# Reading a minibinder's interface with an ATPase F subunit

The surface before us is a patch of strands, helices and loops on the F subunit of a bacterial vacuolar H+-transporting two-sector ATPase. A 75-residue minibinder with three helices lies across it.

Target sequence: MKVLVIGHPEAVLGFSLTGVRGQAASTAEEVNQALDDALASKETGIILVTQDVAGLIQPRMDDLKLHSTIPLVVEIPSPAGVSADQPSLGEIVLRAIGIKL

Starting binder: MNSKFEEYIEALIDLAEEFKDVLKEGDKEKMQEIIDEFADVVEEILNSDDDEKQFIVIKMIIKDFFKFPFEKINS

Predicted complex (target, then binder):
Amino acid sequence: MKVLVIGHPEAVLGFSLTGVRGQAASTAEEVNQALDDALASKETGIILVTQDVAGLIQPRMDDLKLHSTIPLVVEIPSPAGVSADQPSLGEIVLRAIGIKL
Amino acid sequence: MNSKFEEYIEALIDLAEEFKDVLKEGDKEKMQEIIDEFADVVEEILNSDDDEKQFIVIKMIIKDFFKFPFEKINS
């Protein structure tokens, strides 16, 4: 298992339909427990935390996002947070190439 | 600057584009294969000598890629 999503049950369900395993969590204690378990696992390379549950433990999320590289911890949009305003993959690529110049 | 980093980024983008097609087809086994390969490429980037810029770019790509389950729900 290389990717794990942590979020509310509906987010975990959405990811599970595509083969991404998840840990449902909706309280600060549950999110911390899921993170503890995932960080202890040698099999997890990327931990995705939806923004709605990341906010419950934001100081820890900020620390992990900055300091953890294996596993990499990334805060992703929650279901309510995905909108037309977010850049597409193509836009992100163009910015990345431009930034390297 | 056709570095190993640029090669990895191109690979991530190719995988993400392939995933869009596979998602339309509904092939769960192929979806899982692409997600696993995506994660493998990310790990290779992180195991190289990275700077802060590379780290930021990778997170942006991951964030954009892993919103796919919610685009249908948000309609």

Every structure and outcome here comes from computational prediction of the interface, and none is measured. All mutations are in the binder. Each mutant is compared with its parent, the best design so far, beginning with the starting binder.

## K28V, D40S, L46M and I58V

Problem: Would K28V, D40S, L46M and I58V change how the binder holds the target?

Solution: Yes, it is predicted to bind more strongly, and this mutant becomes the parent. On helix 2, L46 packs against target L72, while the longer, flexible M46 also reaches target T69 and I70. D40S trades a salt bridge with target K2 for a hydrogen bond to the backbone of target M1. Binder positions 28 and 58 only graze the target, before and after. Broader packing at 46 may help, but the four mutations share the credit.

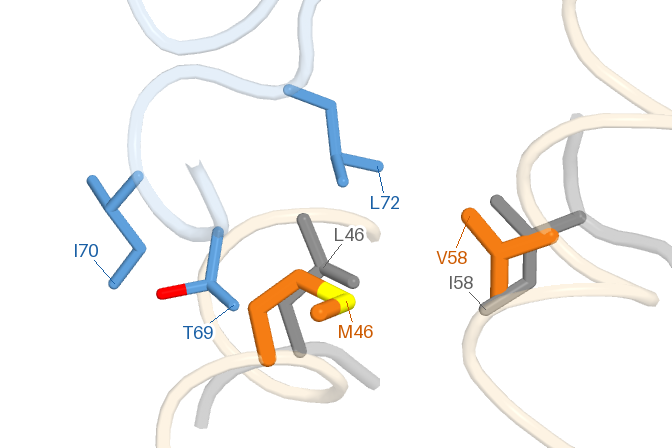
L46M and I58V with target T69, I70 and L72, showing old side chains in gray, new ones in orange and target residues in blue. Dashes in these pictures mark polar contacts in a single prediction; the text counts only contacts that most of the models share.

## I35V and P69A

Problem: Do I35V and P69A compromise recognition of the target?

Solution: No, predicted recognition improves, and both are carried forward. On helix 2, the smaller V35 keeps isoleucine's contacts with target V3 and V20. On helix 3, A69 keeps target T18 but lets go of F15. The binder shifts, bringing its I73 against target L17 and T18. Smaller side chains may allow this reseating, though we cannot tell which matters more.

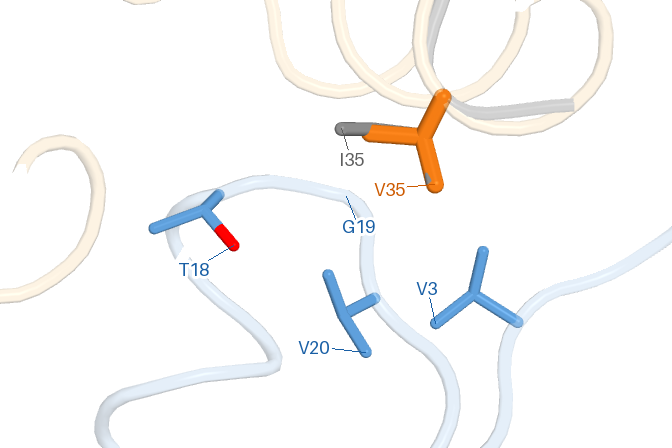
I35V with target V3, T18, G19 and V20, the old binder overlaid on the new pose.

## M31S and F66H

Problem: What do M31S and F66H do to the strength of the complex?

Solution: They are predicted to weaken it greatly, so the parent stays. No reliable binding arrangement emerges. In the parent, M31 on helix 2 rests on target T18, and F66 on helix 3 sits among target V3, V20 and L48. A polar histidine probably suits that oily cluster poorly, but the shortening at 31 could contribute too.

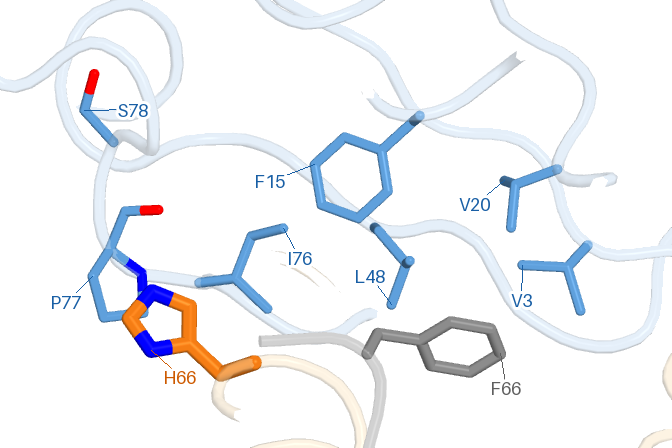
F66H, placed on the parent's pose, with target V3, F15, V20 and L48.

## K59A and S75T

Problem: Could K59A and S75T boost affinity for the target?

Solution: No, predicted binding falls sharply, with no dependable pose, and we keep the parent. There, K59 on helix 3 hydrogen-bonds to the backbone of target K65 and lies against target L72 and V74. Alanine has neither lysine's amino group nor its long carbon chain. Binder S75, in the tail, makes no lasting contact, so K59A is the likelier cause.

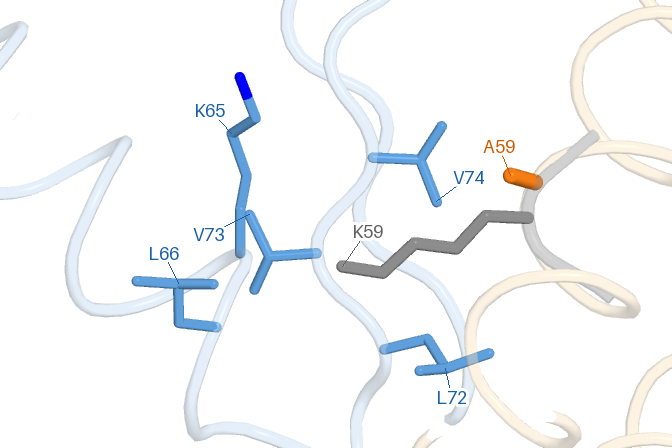
K59A, placed on the parent's pose, with target K65, L72 and V74.

## D36Q and F66Y

Problem: Should we consider the D36Q, F66Y mutant a downgrade from the parent?

Solution: Yes, it is a large predicted downgrade and is set aside. The binder again finds no convincing placement. D36Q, on helix 2, removes the charge that pairs with target R21. F66Y adds a hydroxyl to the ring lying among target V3, V20 and L48, where it may lack room or a bonding partner. Either could be responsible.

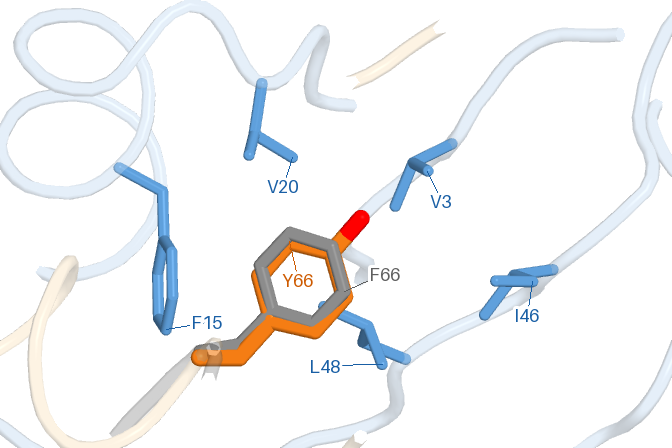
F66Y, placed on the parent's pose, with target V3, F15, V20, I46 and L48.

## F19Y

Problem: A quick check on F19Y: gain, loss or wash?

Solution: A predicted gain, giving us a new parent. On helix 1, F19 simply packs against target T18, whereas Y19 hydrogen-bonds to that residue's backbone. The pose adjusts: binder L23 meets target T18, V28 meets target L17 and A69 meets target F15, while binder F70 leaves F15. This lone mutation earns the credit, probably because its hydroxyl finds a partner.

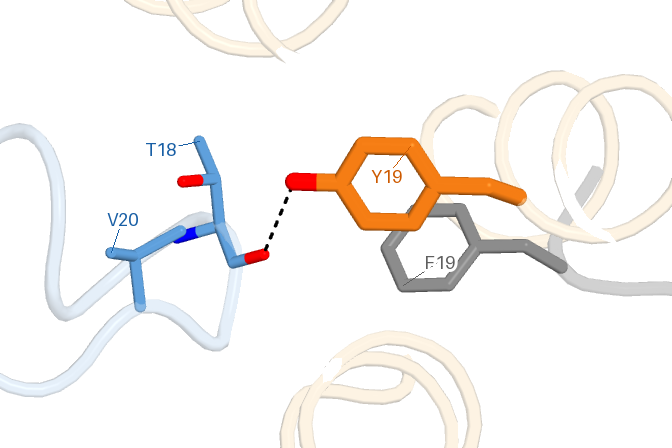
F19Y with target T18 and V20.

## Q32E and I73V

Problem: Would Q32E and I73V leave the binder gripping any differently?

Solution: Yes, more weakly in the prediction, so neither is kept. Position 32 on helix 2 touches target G19 as either glutamine or glutamate. Near the end of helix 3, I73 covers target G14, F15 and T18, while the shorter V73 exchanges T18 for target P79. That lost reach may matter, but this pair cannot establish it.

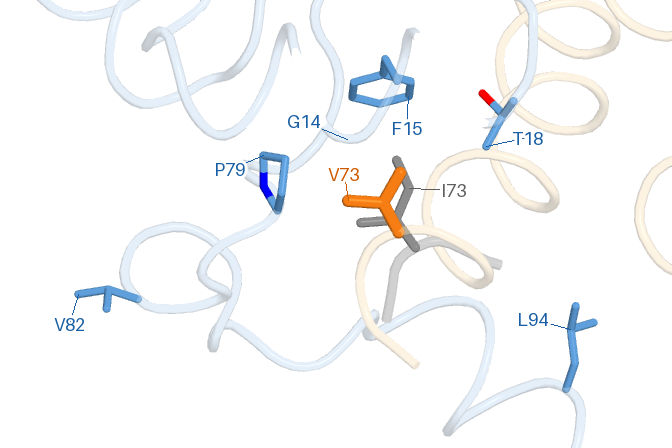
I73V with target G14, F15, T18 and P79.

## Q32E and N74F

Problem: Do Q32E and N74F impair recognition?

Solution: Yes, modelled recognition suffers, and the parent stands. Binder E32 now forms a salt bridge with target R21. At the end of helix 3, F74 packs on target P79, which N74 only brushes. The binder shifts and its V28 leaves target L17. Attractive new contacts evidently do not guarantee a better interface overall.

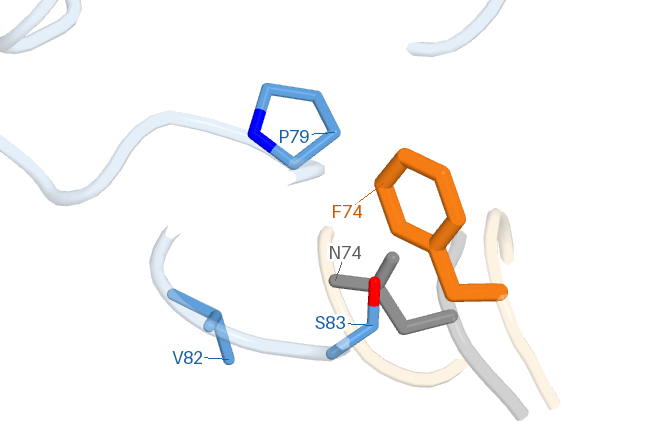
N74F with target P79, V82 and S83.

## K67L and N74F

Problem: How do K67L and N74F affect the strength of the complex?

Solution: They are expected to weaken it and are dropped. K67 on helix 3 has no persistent partner, whereas L67 packs on target P77, and F74 again meets target P79. Meanwhile binder V28, A69 and K72 lose target L17, F15 and T18, respectively. Packing gained on the target's loop may come at the expense of its helix.

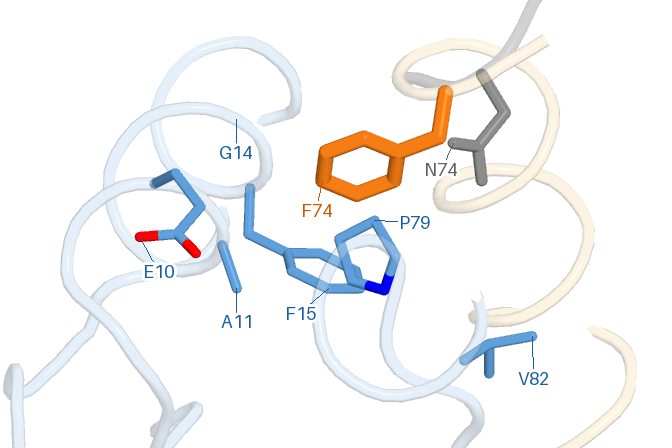
N74F with target A11, G14, F15 and P79.

## M31S, I73V, N74F and S75N

Problem: Could M31S, I73V, N74F and S75N raise affinity?

Solution: No, they are predicted to lower it, and the parent is unchanged. Binder S31 barely reaches target T18, where methionine packs, and V73 loses target F15. Binder F74 turns toward target E10, A11 and G14, while position 75 still has no steady partner. No single mutation can be blamed. Since a pose survives with M31S here, F66H looks the likelier source of the earlier collapse.

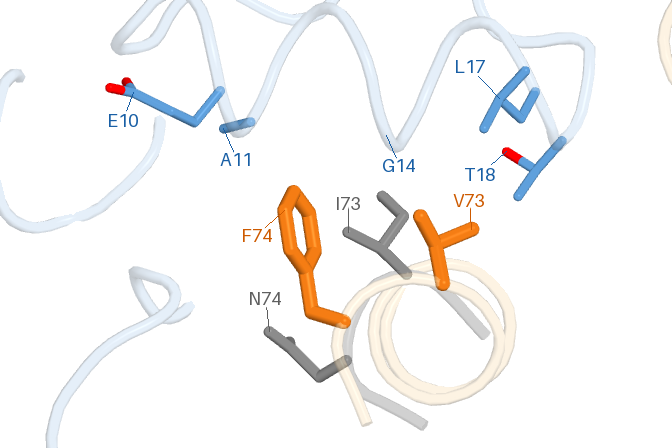
I73V and N74F with target E10, A11, G14 and T18, the old binder overlaid on the new pose.

## K63R and N74F

Problem: Is the K63R, N74F mutant a step down from the parent?

Solution: Yes, a steep one by prediction, so we leave it behind. On helix 3, R63 packs on target V74 just as lysine does, and binder F74 meets target P79. The pose shifts and binder K72 loses target T18, although other contacts form. The other N74F mutants so far lose less, which casts suspicion on the bulkier arginine, but the contacts do not explain so large a drop.

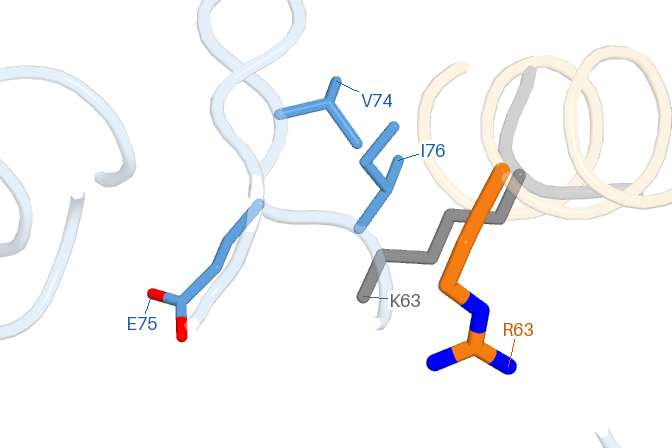
K63R with target V74, E75 and I76, the old binder overlaid on the new pose.

## N74F

Problem: Now N74F alone: gain, loss or wash?

Solution: A predicted loss, so asparagine stays. The new ring packs on target P79, while binder F70 loses that same proline, suggesting competition between the rings in this model. That exchange does not recur in the other N74F mutants, so it is a partial explanation at most. Still, N74F alone is enough to set the design back.

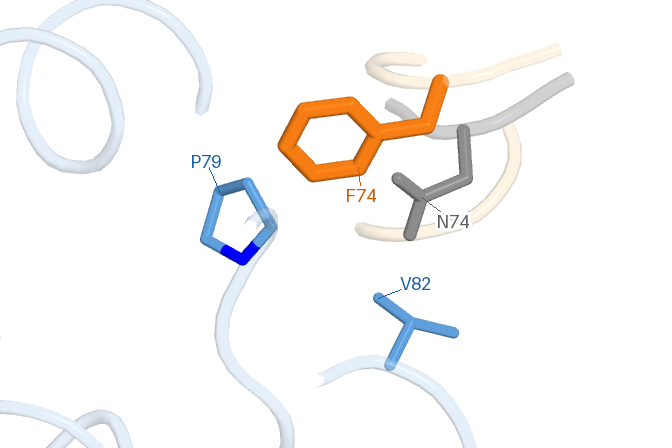
N74F with target P79 and V82.

## K72A and N74F

Problem: Would K72A with N74F alter binding?

Solution: Yes, the computed binding is weaker, and the parent remains. K72 on helix 3 packs on target T18, which alanine no longer holds. Binder F74 spreads over target A11, G14, F15 and P79, while binder A69 and I73 lose F15, so the ring may be displacing its neighbors. Because N74F loses by itself, the cost of K72A is uncertain.

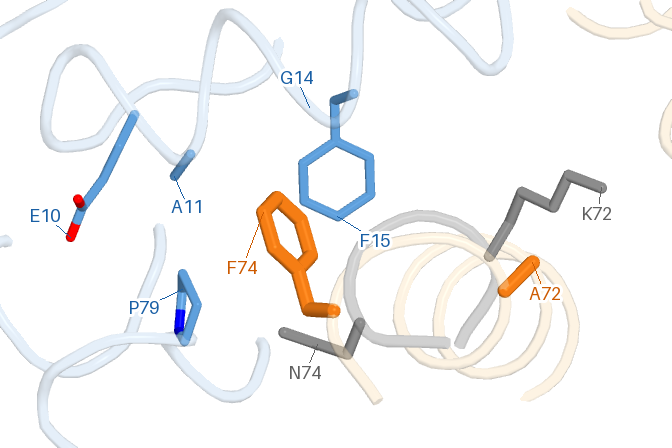
N74F and K72A with target A11, G14, F15 and P79, the old binder overlaid on the new pose.

## I73V

Problem: Does I73V alone compromise recognition?

Solution: Yes, recognition is predicted to decline, and isoleucine is retained. Valine keeps target G14 and F15 and picks up P79, but gives up T18. Every V73 mutant loses either target T18 or F15, suggesting that isoleucine's extra carbon lets it span both.

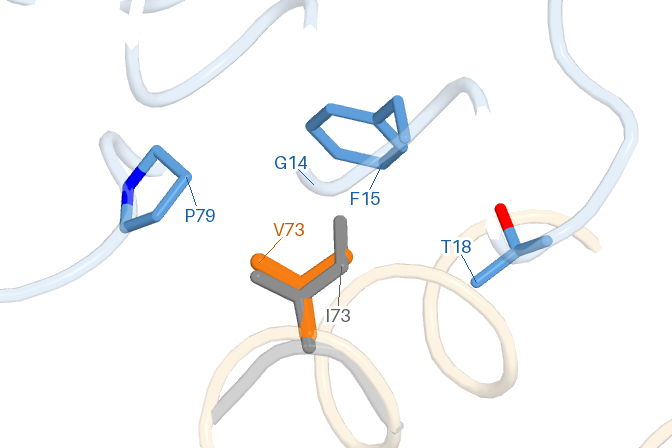
I73V with target G14, F15, T18 and P79, the old binder overlaid on the new pose.

## V35S, F66M, A69L and N74L

Problem: What do V35S, F66M, A69L and N74L do to the complex?

Solution: They weaken it greatly in the model, and none is carried forward. Binder S35 only skims target V3, which valine packs against. Binder M66 keeps target L48 but trades V3 and V20 for F15 and I76. Binder L69 loses target T18, L74 meets target P79, and the pose shifts. Uncovering target V3 from both 35 and 66 is a plausible cause, though nothing isolates it.

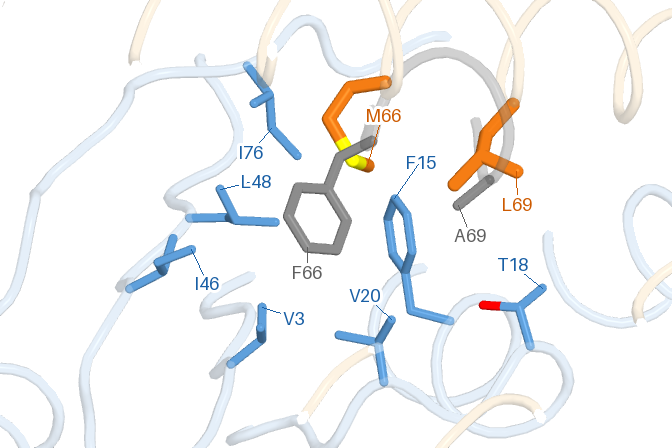
F66M and A69L with target V3, F15, T18, V20 and L48.

## M46E

Problem: Could M46E improve affinity?

Solution: No, it is expected to reduce affinity, so methionine stays. Glutamate touches the same target residues, T69, I70 and L72, but the binder shifts and its E43 loses target I70. A charge probably pays a penalty for shedding water against this mostly nonpolar patch, which both leucine and methionine can cover without that cost.

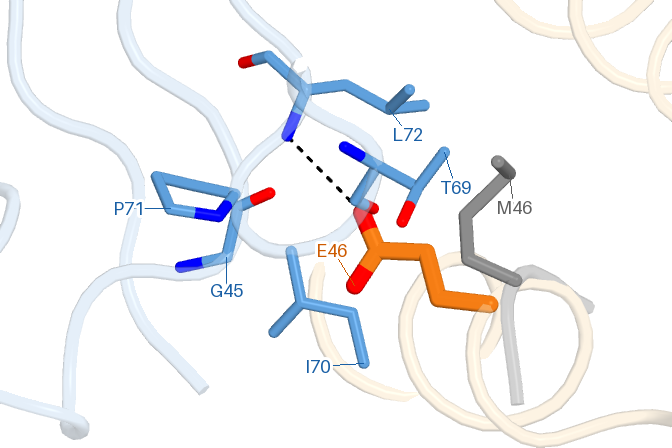
M46E with target T69, I70, P71 and L72, the old binder overlaid on the new pose.

## I62V and F70L

Problem: Should I62V with F70L count as a downgrade?

Solution: No, it is a predicted upgrade and becomes the parent. Both lie on helix 3. Binder V62 keeps target I46 but releases target L72 and V74. Binder L70 keeps target P77 and P79 and exchanges S78 for F15, while binder I73 gains target P79. Leucine may fit better between the target's helix and loop, though the two mutations are not tested apart.

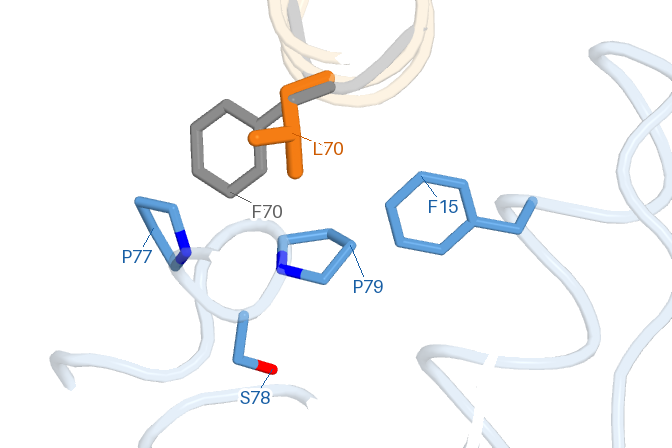
F70L with target F15, P77, S78 and P79.

## S40I, M46E, L70Q and N74Q

Problem: And S40I, M46E, L70Q and N74Q: gain, loss or wash?

Solution: A large predicted loss, without a trustworthy pose, so the parent stands. In that parent, S40 and N74 hydrogen-bond to the backbones of target M1 and A80. Isoleucine has no hydroxyl, and glutamine changes the amide's reach. M46E and L70Q also put polar groups against nonpolar patches. Only M46E has been tested alone, and its smaller loss suggests that the others add to the damage.

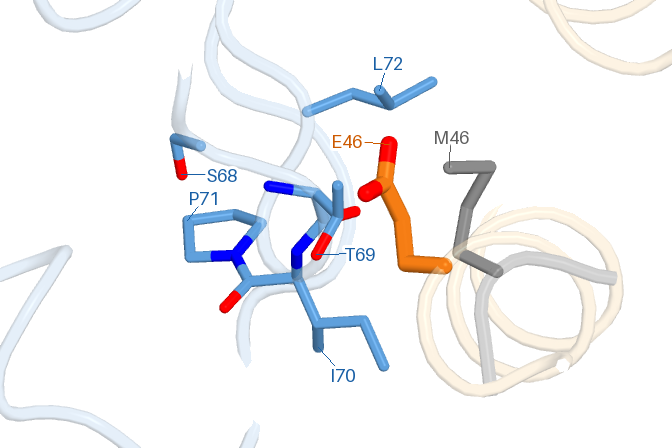
M46E, placed on the parent's pose, with target T69, I70, P71 and L72.

## The resulting design

The best design overall carries K28V, D40S, L46M, I58V, I35V, P69A, F19Y, I62V and F70L. It is predicted to bind far better than the starting binder, with a confidently modelled interface.

Final binder: MNSKFEEYIEALIDLAEEYKDVLKEGDVEKMQEIVDEFASVVEEIMNSDDDEKQFIVVKMIVKDFFKFALEKINS

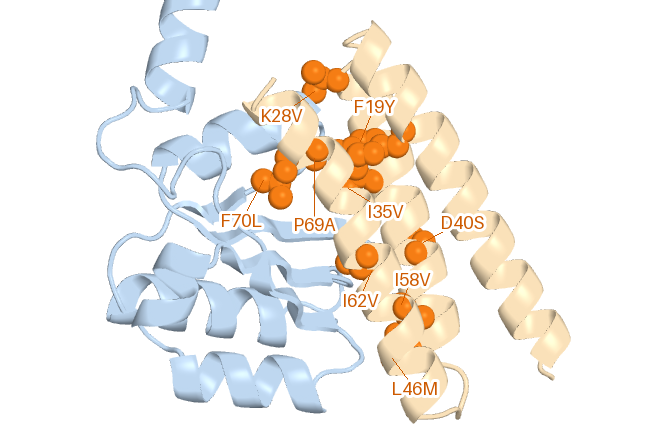
The whole final complex, with the target pale blue, the binder pale orange and side chains that differ from the start as orange spheres.

## What this target wants

The predictions favor nonpolar side chains of well-matched size, mainly on binder helices 2 and 3. Binder F66 and V35 cover target V3, with F66 also reaching target V20 and L48. Binder M46 covers target T69, I70 and L72, and V62 meets target I46. Around target F15 and T18, the favored set is a small A69, leucine at 70 and isoleucine at 73.

They also favor polar groups with defined partners. Binder Y19, S40, K59 and N74 bond to the backbones of target T18, M1, K65 and A80, respectively, and binder D36 pairs with target R21.

Single mutations give the firmest guidance: prefer tyrosine to phenylalanine at binder position 19, and avoid glutamate at 46, valine at 73 and phenylalanine at 74. Combined mutations suggest, less certainly, that the predictions also disfavor replacing binder F66, shortening K59 or enlarging K63.